Biochemist: The target is a YlmC/YmxH family sporulation protein from Clostridia.

Target sequence: MNCCITELRCKEVINKANGCRIGLVSDIEVDSCCGRVVAIIVYGRPRYFGICGRRERIRICWEDIDVIGEDTILVCKVPPCDKPRRKRT

Starting binder sequence: GYQILRVGGNEFIVDEKYYYSKGTEPAKKSAEKTVEDFRKFARNELVPLRIDYFKEIDNYLALFDWKGWPWTIFIDVKKKTIEYFAWAHN

Co-folded model of the target and the binder:
């Protein structure tokens, strides 16, 4: 099950616990000794009007990834950028 | 009714039969009933943006725009549960 880095960067990261759309994968962190991916890096969305705004750097450990899909990566342990309005089950 | 749904540059024809085109047939039937119940709630006003299937966990993720609000919907076929969240526009 191989995936090019370019394909990963097109995937959207979503927190499965609260449905928060965290953002697109921006980078990966690799253990250079063995070539394993240890984390993915997501920069949060820029704030509206983007004035001197820094994107929040979000590091998600590989073990916190629940599943990697075609267009989406589900994660289980990252605080959302925004609070959900409501939840129904 | 059906709609054209675009996910990651791919197009799906989305109706009750095809919401979960990549799932198994029994999973599709269970998911179709769950979506039908959700459509009754929304009175067919949902505008689907994207539906993803994760075969490893037999789950669907659906993103909808309903009455101007984006919704994130997780459908667990095995547990027969739907969790959904309405998010404010930013």
């Amino acid at each position: 099950m191989n995936c090019c880095i370019t394909e990963l960067r097109c995937k959207e990261v979503i927190n499965k616990a609260n449905g928060c759309r965290i953002g697109l994968v921006s980078d990966i962190e690799v253990d250079s000794c063995c070539g394993r991916v240890v984390a993915i890096i997501v920069y949060g969305r820029p704030r509206y009007f983007g004035i001197c705004g820094r994107r929040e750097r979000i590091r998600i450990c590989w073990e916190d990834i629940d599943v990697i899909g075609e267009d989406t990566i589900l994660v289980c342990k990252v605080p959302p950028c925004d609070k959900p309005r409501r939840k129904r089950t | 009714g059906y709609q054209i749904l675009r996910v990651g540059g791919n197009e799906f024809i989305v109706d009750e039969k095809y919401y979960y085109s990549k799932g198994t047939e029994p999973a599709k039937k269970s998911a179709e009933k769950t979506v039908e119940d959700f459509r009754k709630f929304a009175r067919n006003e949902l505008v689907p943006l994207r539906i993803d299937y994760f075969k490893e966990i037999d789950n669907y993720l659906a993103l909808f725009d309903w009455k101007g609000w984006p919704w994130t919907i997780f459908i667990d076929v095995k547990k027969k549960t739907i969790e959904y969240f309405a998010w404010a526009h930013n």

Every structure and every effect on binding here is computed, not measured.

The first design is F41I/Y84R, in the binder's first helix and seventh strand. Give me a call: keep, cut, or indifferent?

Structural biologist: The starting binder has no reliable placement on the target, so neither old residue has contacts to assign. Cut; predicted binding worsens. The variant cannot be placed either, which leaves the loss unexplained.

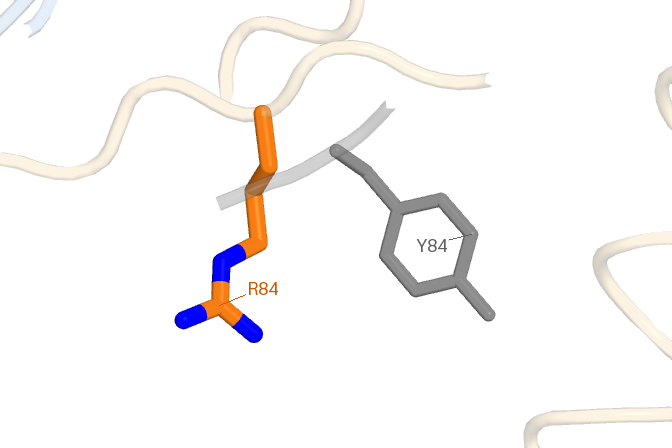
Y84R is shown with the old side chain gray and the new one orange, and no target residue, otherwise blue, near enough to draw. Only one of the repeated predictions is pictured each time, with dashes for its possible hydrogen bonds; a bond that most other predictions lack is treated as absent in the text.

Biochemist: Does W69F/I82Q, in strands six and seven, weaken or strengthen the binder's grip?

Structural biologist: Again, the old residues have no known partners. It weakens the predicted grip. There is still no dependable pose to say why.

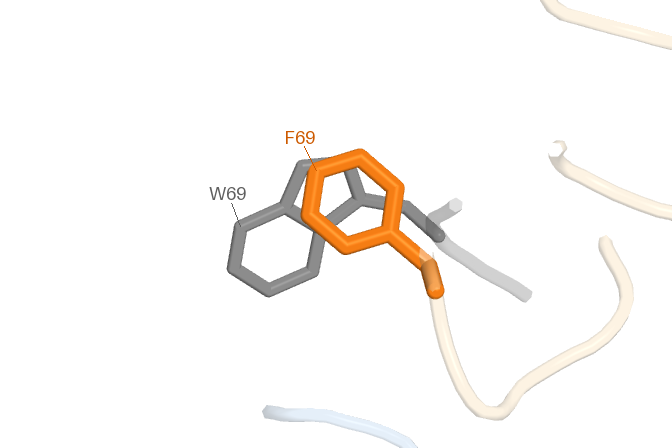
W69F is shown with no target residue near enough to draw.

Biochemist: K22E/N59E/P70E puts glutamates in strands three, five and six, where no contacts are yet defined. Tell me whether it gains or loses affinity.

Structural biologist: It gains a great deal of predicted affinity and becomes the working design. A clear pose appears, with salt bridges from binder Glu59 to target Lys16 and from binder Glu70 to target Arg45. Binder Glu22 has no steady partner. Reaching those basic residues may help settle the binder, but no single replacement can take the credit.

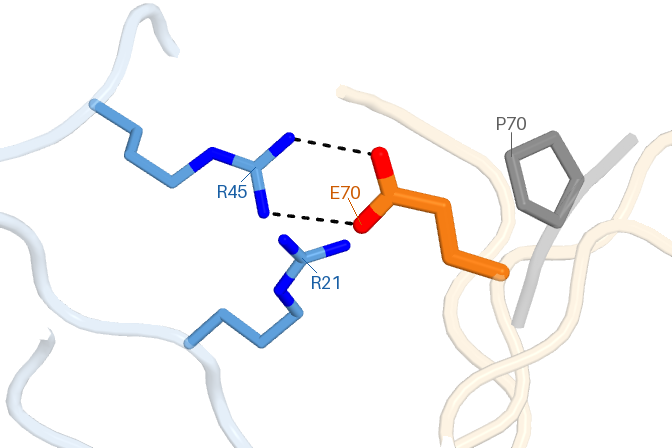
P70E is shown with target Arg21 and Arg45.

Biochemist: Binder Phe54, in strand four, rests against target Val67, Gly69, Thr72 and Leu74, and Glu70 has that salt bridge. Does F54E/E70D still hold on as well?

Structural biologist: No, it is predicted to hold on far less well, and the pose becomes uncertain. Glutamate probably suits that largely nonpolar patch poorly, and the shorter aspartate may struggle to reach target Arg45.

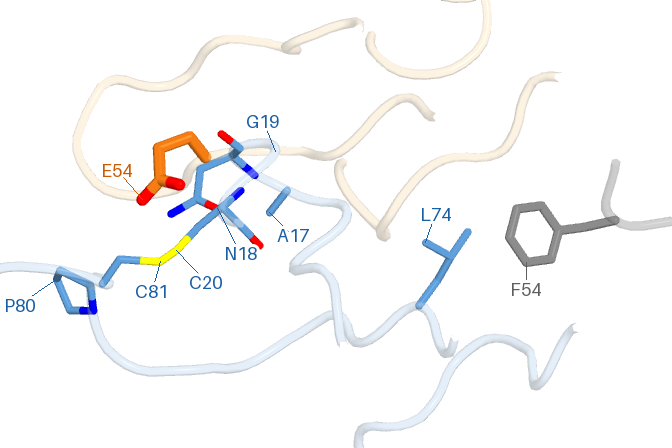
F54E is shown with target residues including Asn18, Cys20, Leu74 and Cys81.

Biochemist: The binder's loop residue Glu56 lies against target Val67. Its Phe74, in strand six, meets target Lys16, Gly19 and Leu74, and its Phe85, in strand seven, covers target Ala17, Asn18 and Gly19. Your call on E56M/F74Y/F85E: keep, cut, or indifferent?

Structural biologist: Cut; predicted binding worsens sharply, with no trustworthy pose. Burying a new hydroxyl or a charge where the phenylalanines sit could be costly, though the three effects cannot be separated.

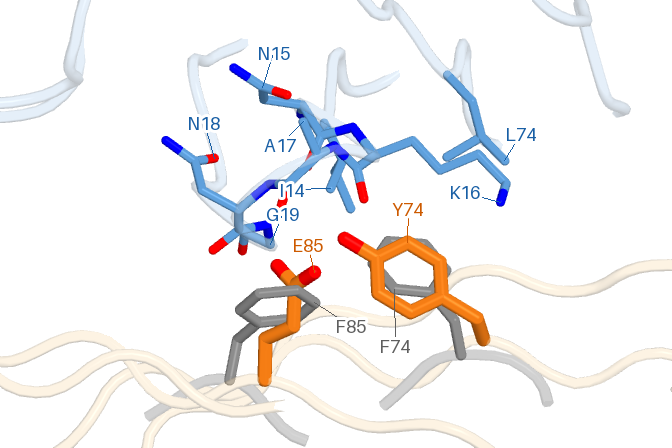
F85E and F74Y are shown with target Ile14 through Gly19 and Leu74.

Biochemist: R50M/E56N/F74I changes two of those positions again, plus binder Arg50 in strand four, which pairs with target Glu12 and hydrogen-bonds to target Thr72, close to the like charge of target Arg21. Does the grip weaken or strengthen?

Structural biologist: The modelled grip weakens greatly, and the binder has no clear placement. Methionine can make neither polar link, and isoleucine may not fill the ring's space. Either could contribute.

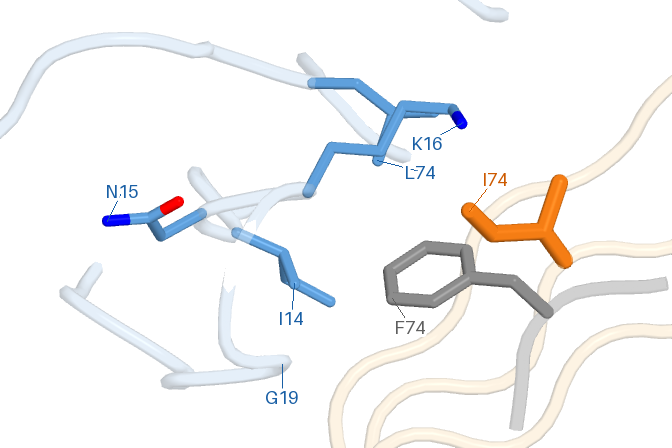
F74I is shown with target Ile14, Asn15, Lys16, Gly19 and Leu74.

Biochemist: Binder Glu56 contacts target Val67, while binder His89, also in a loop, has no steady partner. Does E56H/H89M gain or lose affinity?

Structural biologist: It loses predicted affinity. Neither new residue keeps a steady contact, the pose shifts, and binder Ile57 now meets target Val67. Losing the glutamate's packing may be part of the cost.

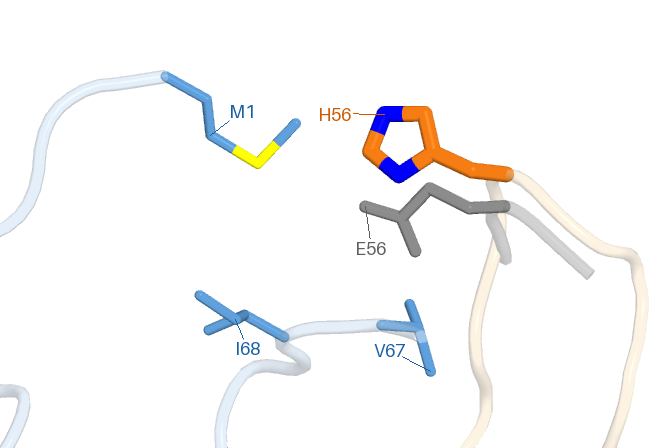
E56H is shown with target Met1, Val67 and Ile68.

Biochemist: Binder Lys17 sits in a loop without a lasting contact, and binder Glu59 pairs with target Lys16. Does K17D/E59L hold on as well as the working design?

Structural biologist: Yes, and even better in the prediction, so it becomes the working design. Binder Asp17 grazes target Lys87, binder Leu59 brushes target Lys16 and Leu74, and binder Ile57 settles against target Val67. The salt bridge at position 59 thus appears dispensable. Leucine may suit the neighbouring hydrocarbon, and aspartate the target's basic tail, but both contacts are slight.

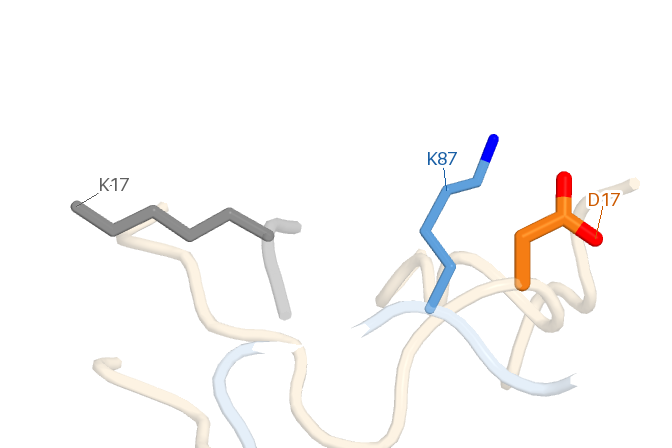
K17D is shown with target Lys87.

Biochemist: Binder Leu61, in strand five, lightly touches target Ile14 and Thr72. The binder's own Thr72, in strand six, lies on target Gly19 and hydrogen-bonds to its backbone. Keep, cut, or indifferent on L61R/T72V?

Structural biologist: Cut; computed binding is much worse, without a reliable pose. Valine has threonine's shape but lacks the hydroxyl for that bond, and arginine brings a charge near target Ile14. Both are plausible causes.

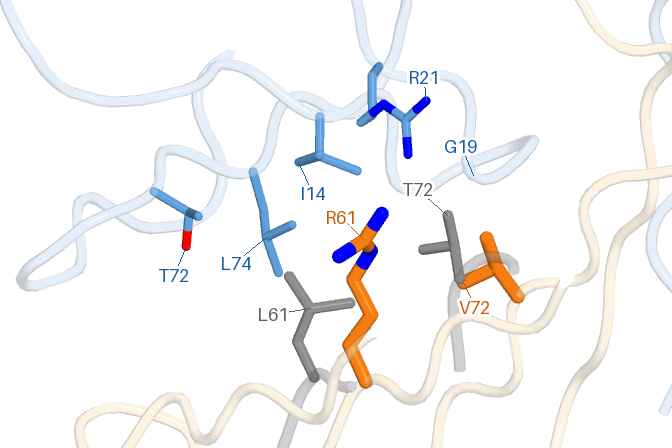
L61R and T72V are shown with target Ile14, Gly19, Arg21, Thr72 and Leu74.

Biochemist: Y19F/L61P replaces the same leucine and binder Tyr19, a loop residue resting on target Pro84. Does that weaken or strengthen the grip?

Structural biologist: It weakens the predicted grip severely, leaving the pose unresolved. Proline removes a backbone hydrogen-bond donor and may distort the strand, although the lost tyrosine hydroxyl could matter too.

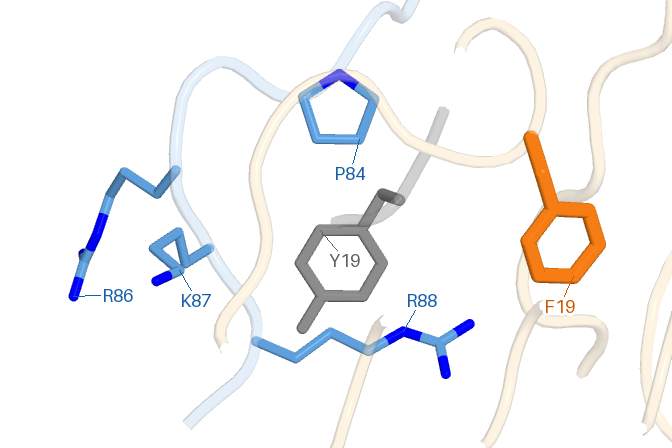
Y19F is shown with target Pro84, Arg86, Lys87 and Arg88.

Biochemist: Binder Ile57 leans on target Val67, binder Leu61 skims target Ile14 and Thr72, and the binder's terminal Asn90 just reaches target Arg47. Tell me whether I57V/L61N/N90A gains or loses affinity.

Structural biologist: It loses a lot of predicted affinity. Binder Val57 only grazes its partner, and Asn61 keeps the same light contacts. Binder Ala90 packs against target Arg47, and binder Phe54 adds target Ile68. These contacts hardly explain so large a loss, though a polar side chain may be unwelcome at position 61.

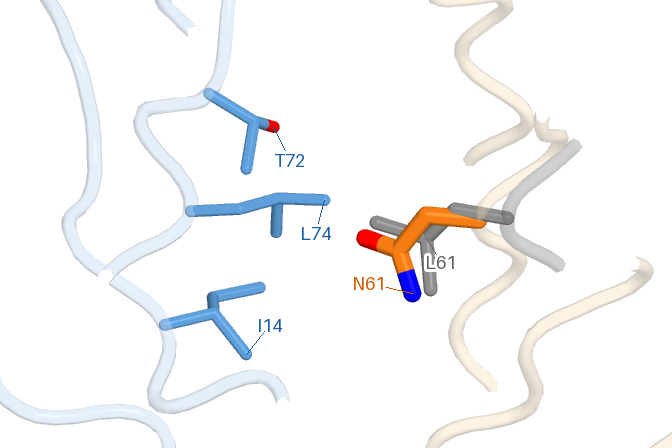
L61N is shown with target Ile14, Thr72 and Leu74.

Biochemist: Binder Leu59 brushes target Lys16 and Leu74, and binder Phe85 covers target Ala17 through Gly19. Does L59F/F85D still hold on as well?

Structural biologist: No, its modelled hold is far poorer. Binder Phe59 packs more fully against both partners, but Asp85 loses target Ala17. Binder Phe74 trades target Leu74 for Gly19, and binder Glu70 gains a salt bridge to target Lys83. A charge replacing the ring at position 85 may outweigh the gains, which would fit the earlier design with glutamate there.

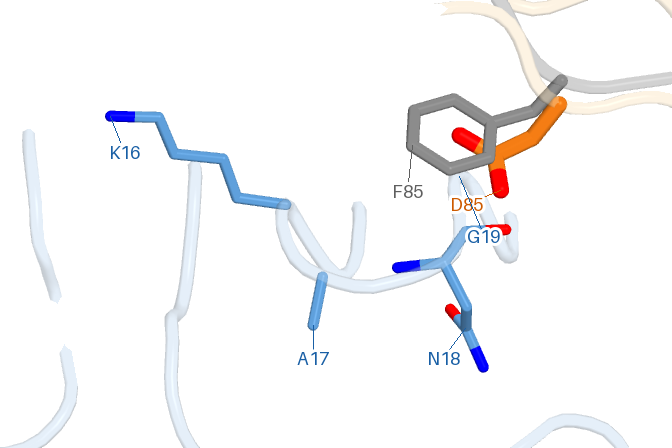
F85D is shown with target Lys16, Ala17, Asn18 and Gly19.

Biochemist: Y19W/L61Y enlarges the binder residues beside target Pro84 and beside target Ile14 and Thr72. Keep, cut, or indifferent?

Structural biologist: Cut; predicted binding falls steeply. Binder Tyr61 packs against both partners, but Trp19 has no steady contact and the pose shifts. Binder Arg50 loses its hydrogen bond to target Thr72, and binder Leu63 leaves target Ile14, while binder Trp69 and Phe74 pick up target Arg85 and Gly19, respectively. The added bulk may push the binder out of a better fit.

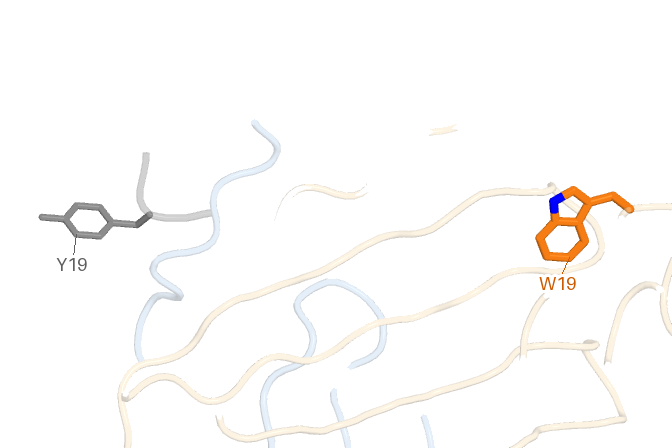
Y19W is shown with no target residue near enough to draw.

Biochemist: Binder Glu16, in a loop, has no steady partner, binder Tyr19 rests on target Pro84, and binder Phe54 spans target Val67, Gly69, Thr72 and Leu74. Does E16Q/Y19E/F54T weaken or strengthen the grip?

Structural biologist: It greatly weakens the computed grip. Binder Gln16 and Glu19 make no lasting contact, and Thr54 retains only target Val67. The pose shifts, with binder Glu70 pairing with target Lys83 and binder Phe74 meeting target Gly19. Lost aromatic packing is the likely cost.

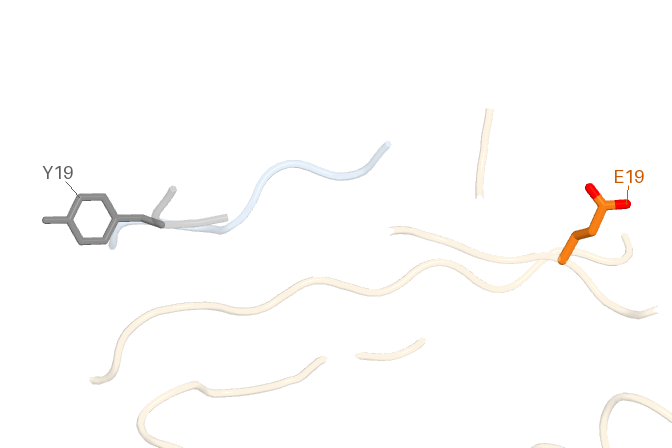
Y19E is shown with no target residue near enough to draw.

Biochemist: E16S/I57V changes that unpartnered binder glutamate and the isoleucine on target Val67. Does it gain or lose affinity?

Structural biologist: Neither; predicted affinity is about unchanged, and the working design stays. Binder Ser16 grazes target Lys87, and binder Val57 grazes target Val67. Binder Arg50 loses its hydrogen bond to target Thr72, while binder Asp52 packs against target Gly69 and Glu70 and bonds to the latter's backbone, perhaps compensating. Valine's tolerance here points toward L61N or N90A in the earlier loss.

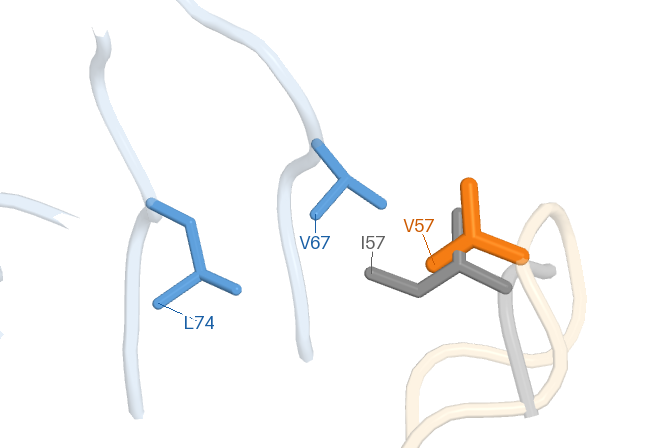
I57V is shown with target Val67 and Leu74.

Biochemist: In the binder's loops, Glu16 and Lys79 lack steady contacts, and Tyr18 just reaches target Lys87. Does E16K/Y18G/K79E hold on as well as before?

Structural biologist: Yes, about as well in the prediction, so the working design stands. Binder Gly18 brushes target Arg86, and the other two remain unpartnered. These positions probably contribute little.

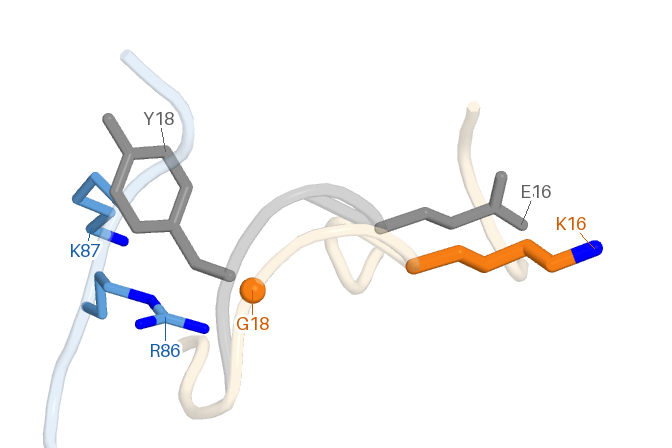
Y18G and E16K are shown with target Arg86 and Lys87.

Biochemist: Which design comes out best overall?

Structural biologist: The one carrying K17D/K22E/N59L/P70E, which has a confident pose and is predicted to bind far better than the start.

Its sequence is: GYQILRVGGNEFIVDEDYYYSEGTEPAKKSAEKTVEDFRKFARNELVPLRIDYFKEIDLYLALFDWKGWEWTIFIDVKKKTIEYFAWAHN

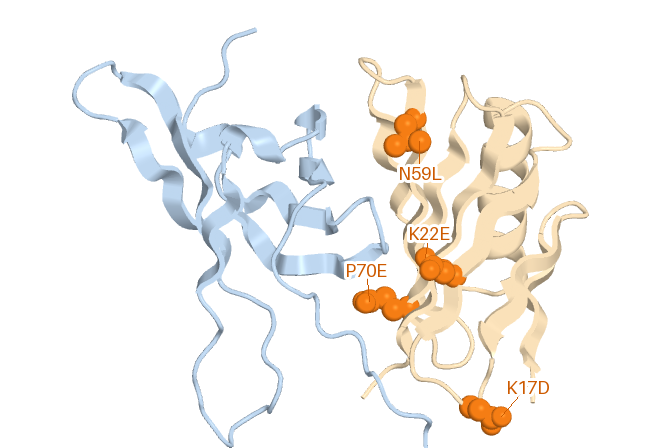
The whole complex is shown with the target pale blue, the binder pale orange and side chains that differ from the start as orange spheres.

Biochemist: What does this target want from a binder?

Structural biologist: The predictions favor a nonpolar strand face. Binder Phe54 covers the patch around target Val67 and Leu74, binder Phe74 meets target Lys16 and Leu74, and binder Phe85 and Trp87 cover target Ala17 through Cys20. Binder Leu63 lies on target Ile14 and Arg21. At the edges, binder Glu56 and Ile57 meet target Val67, and binder Tyr19 and Tyr20 rest on target Pro84 and Lys83.

They also favor specific polar partners: binder Glu70 for target Arg21 and Arg45, binder Arg50 for target Glu12, binder Arg50 and Asp52 for target Thr72, and binder Thr72 for the backbone of target Gly19.

Leucine is favored at binder positions 59 and 61. The predictions argue against small or charged replacements for the binder's interface phenylalanines, and against replacing its Tyr19, Glu56 or Leu61, although each warning rests on designs with several replacements at once. Binder positions 16, 18 and 79 appear freer to vary.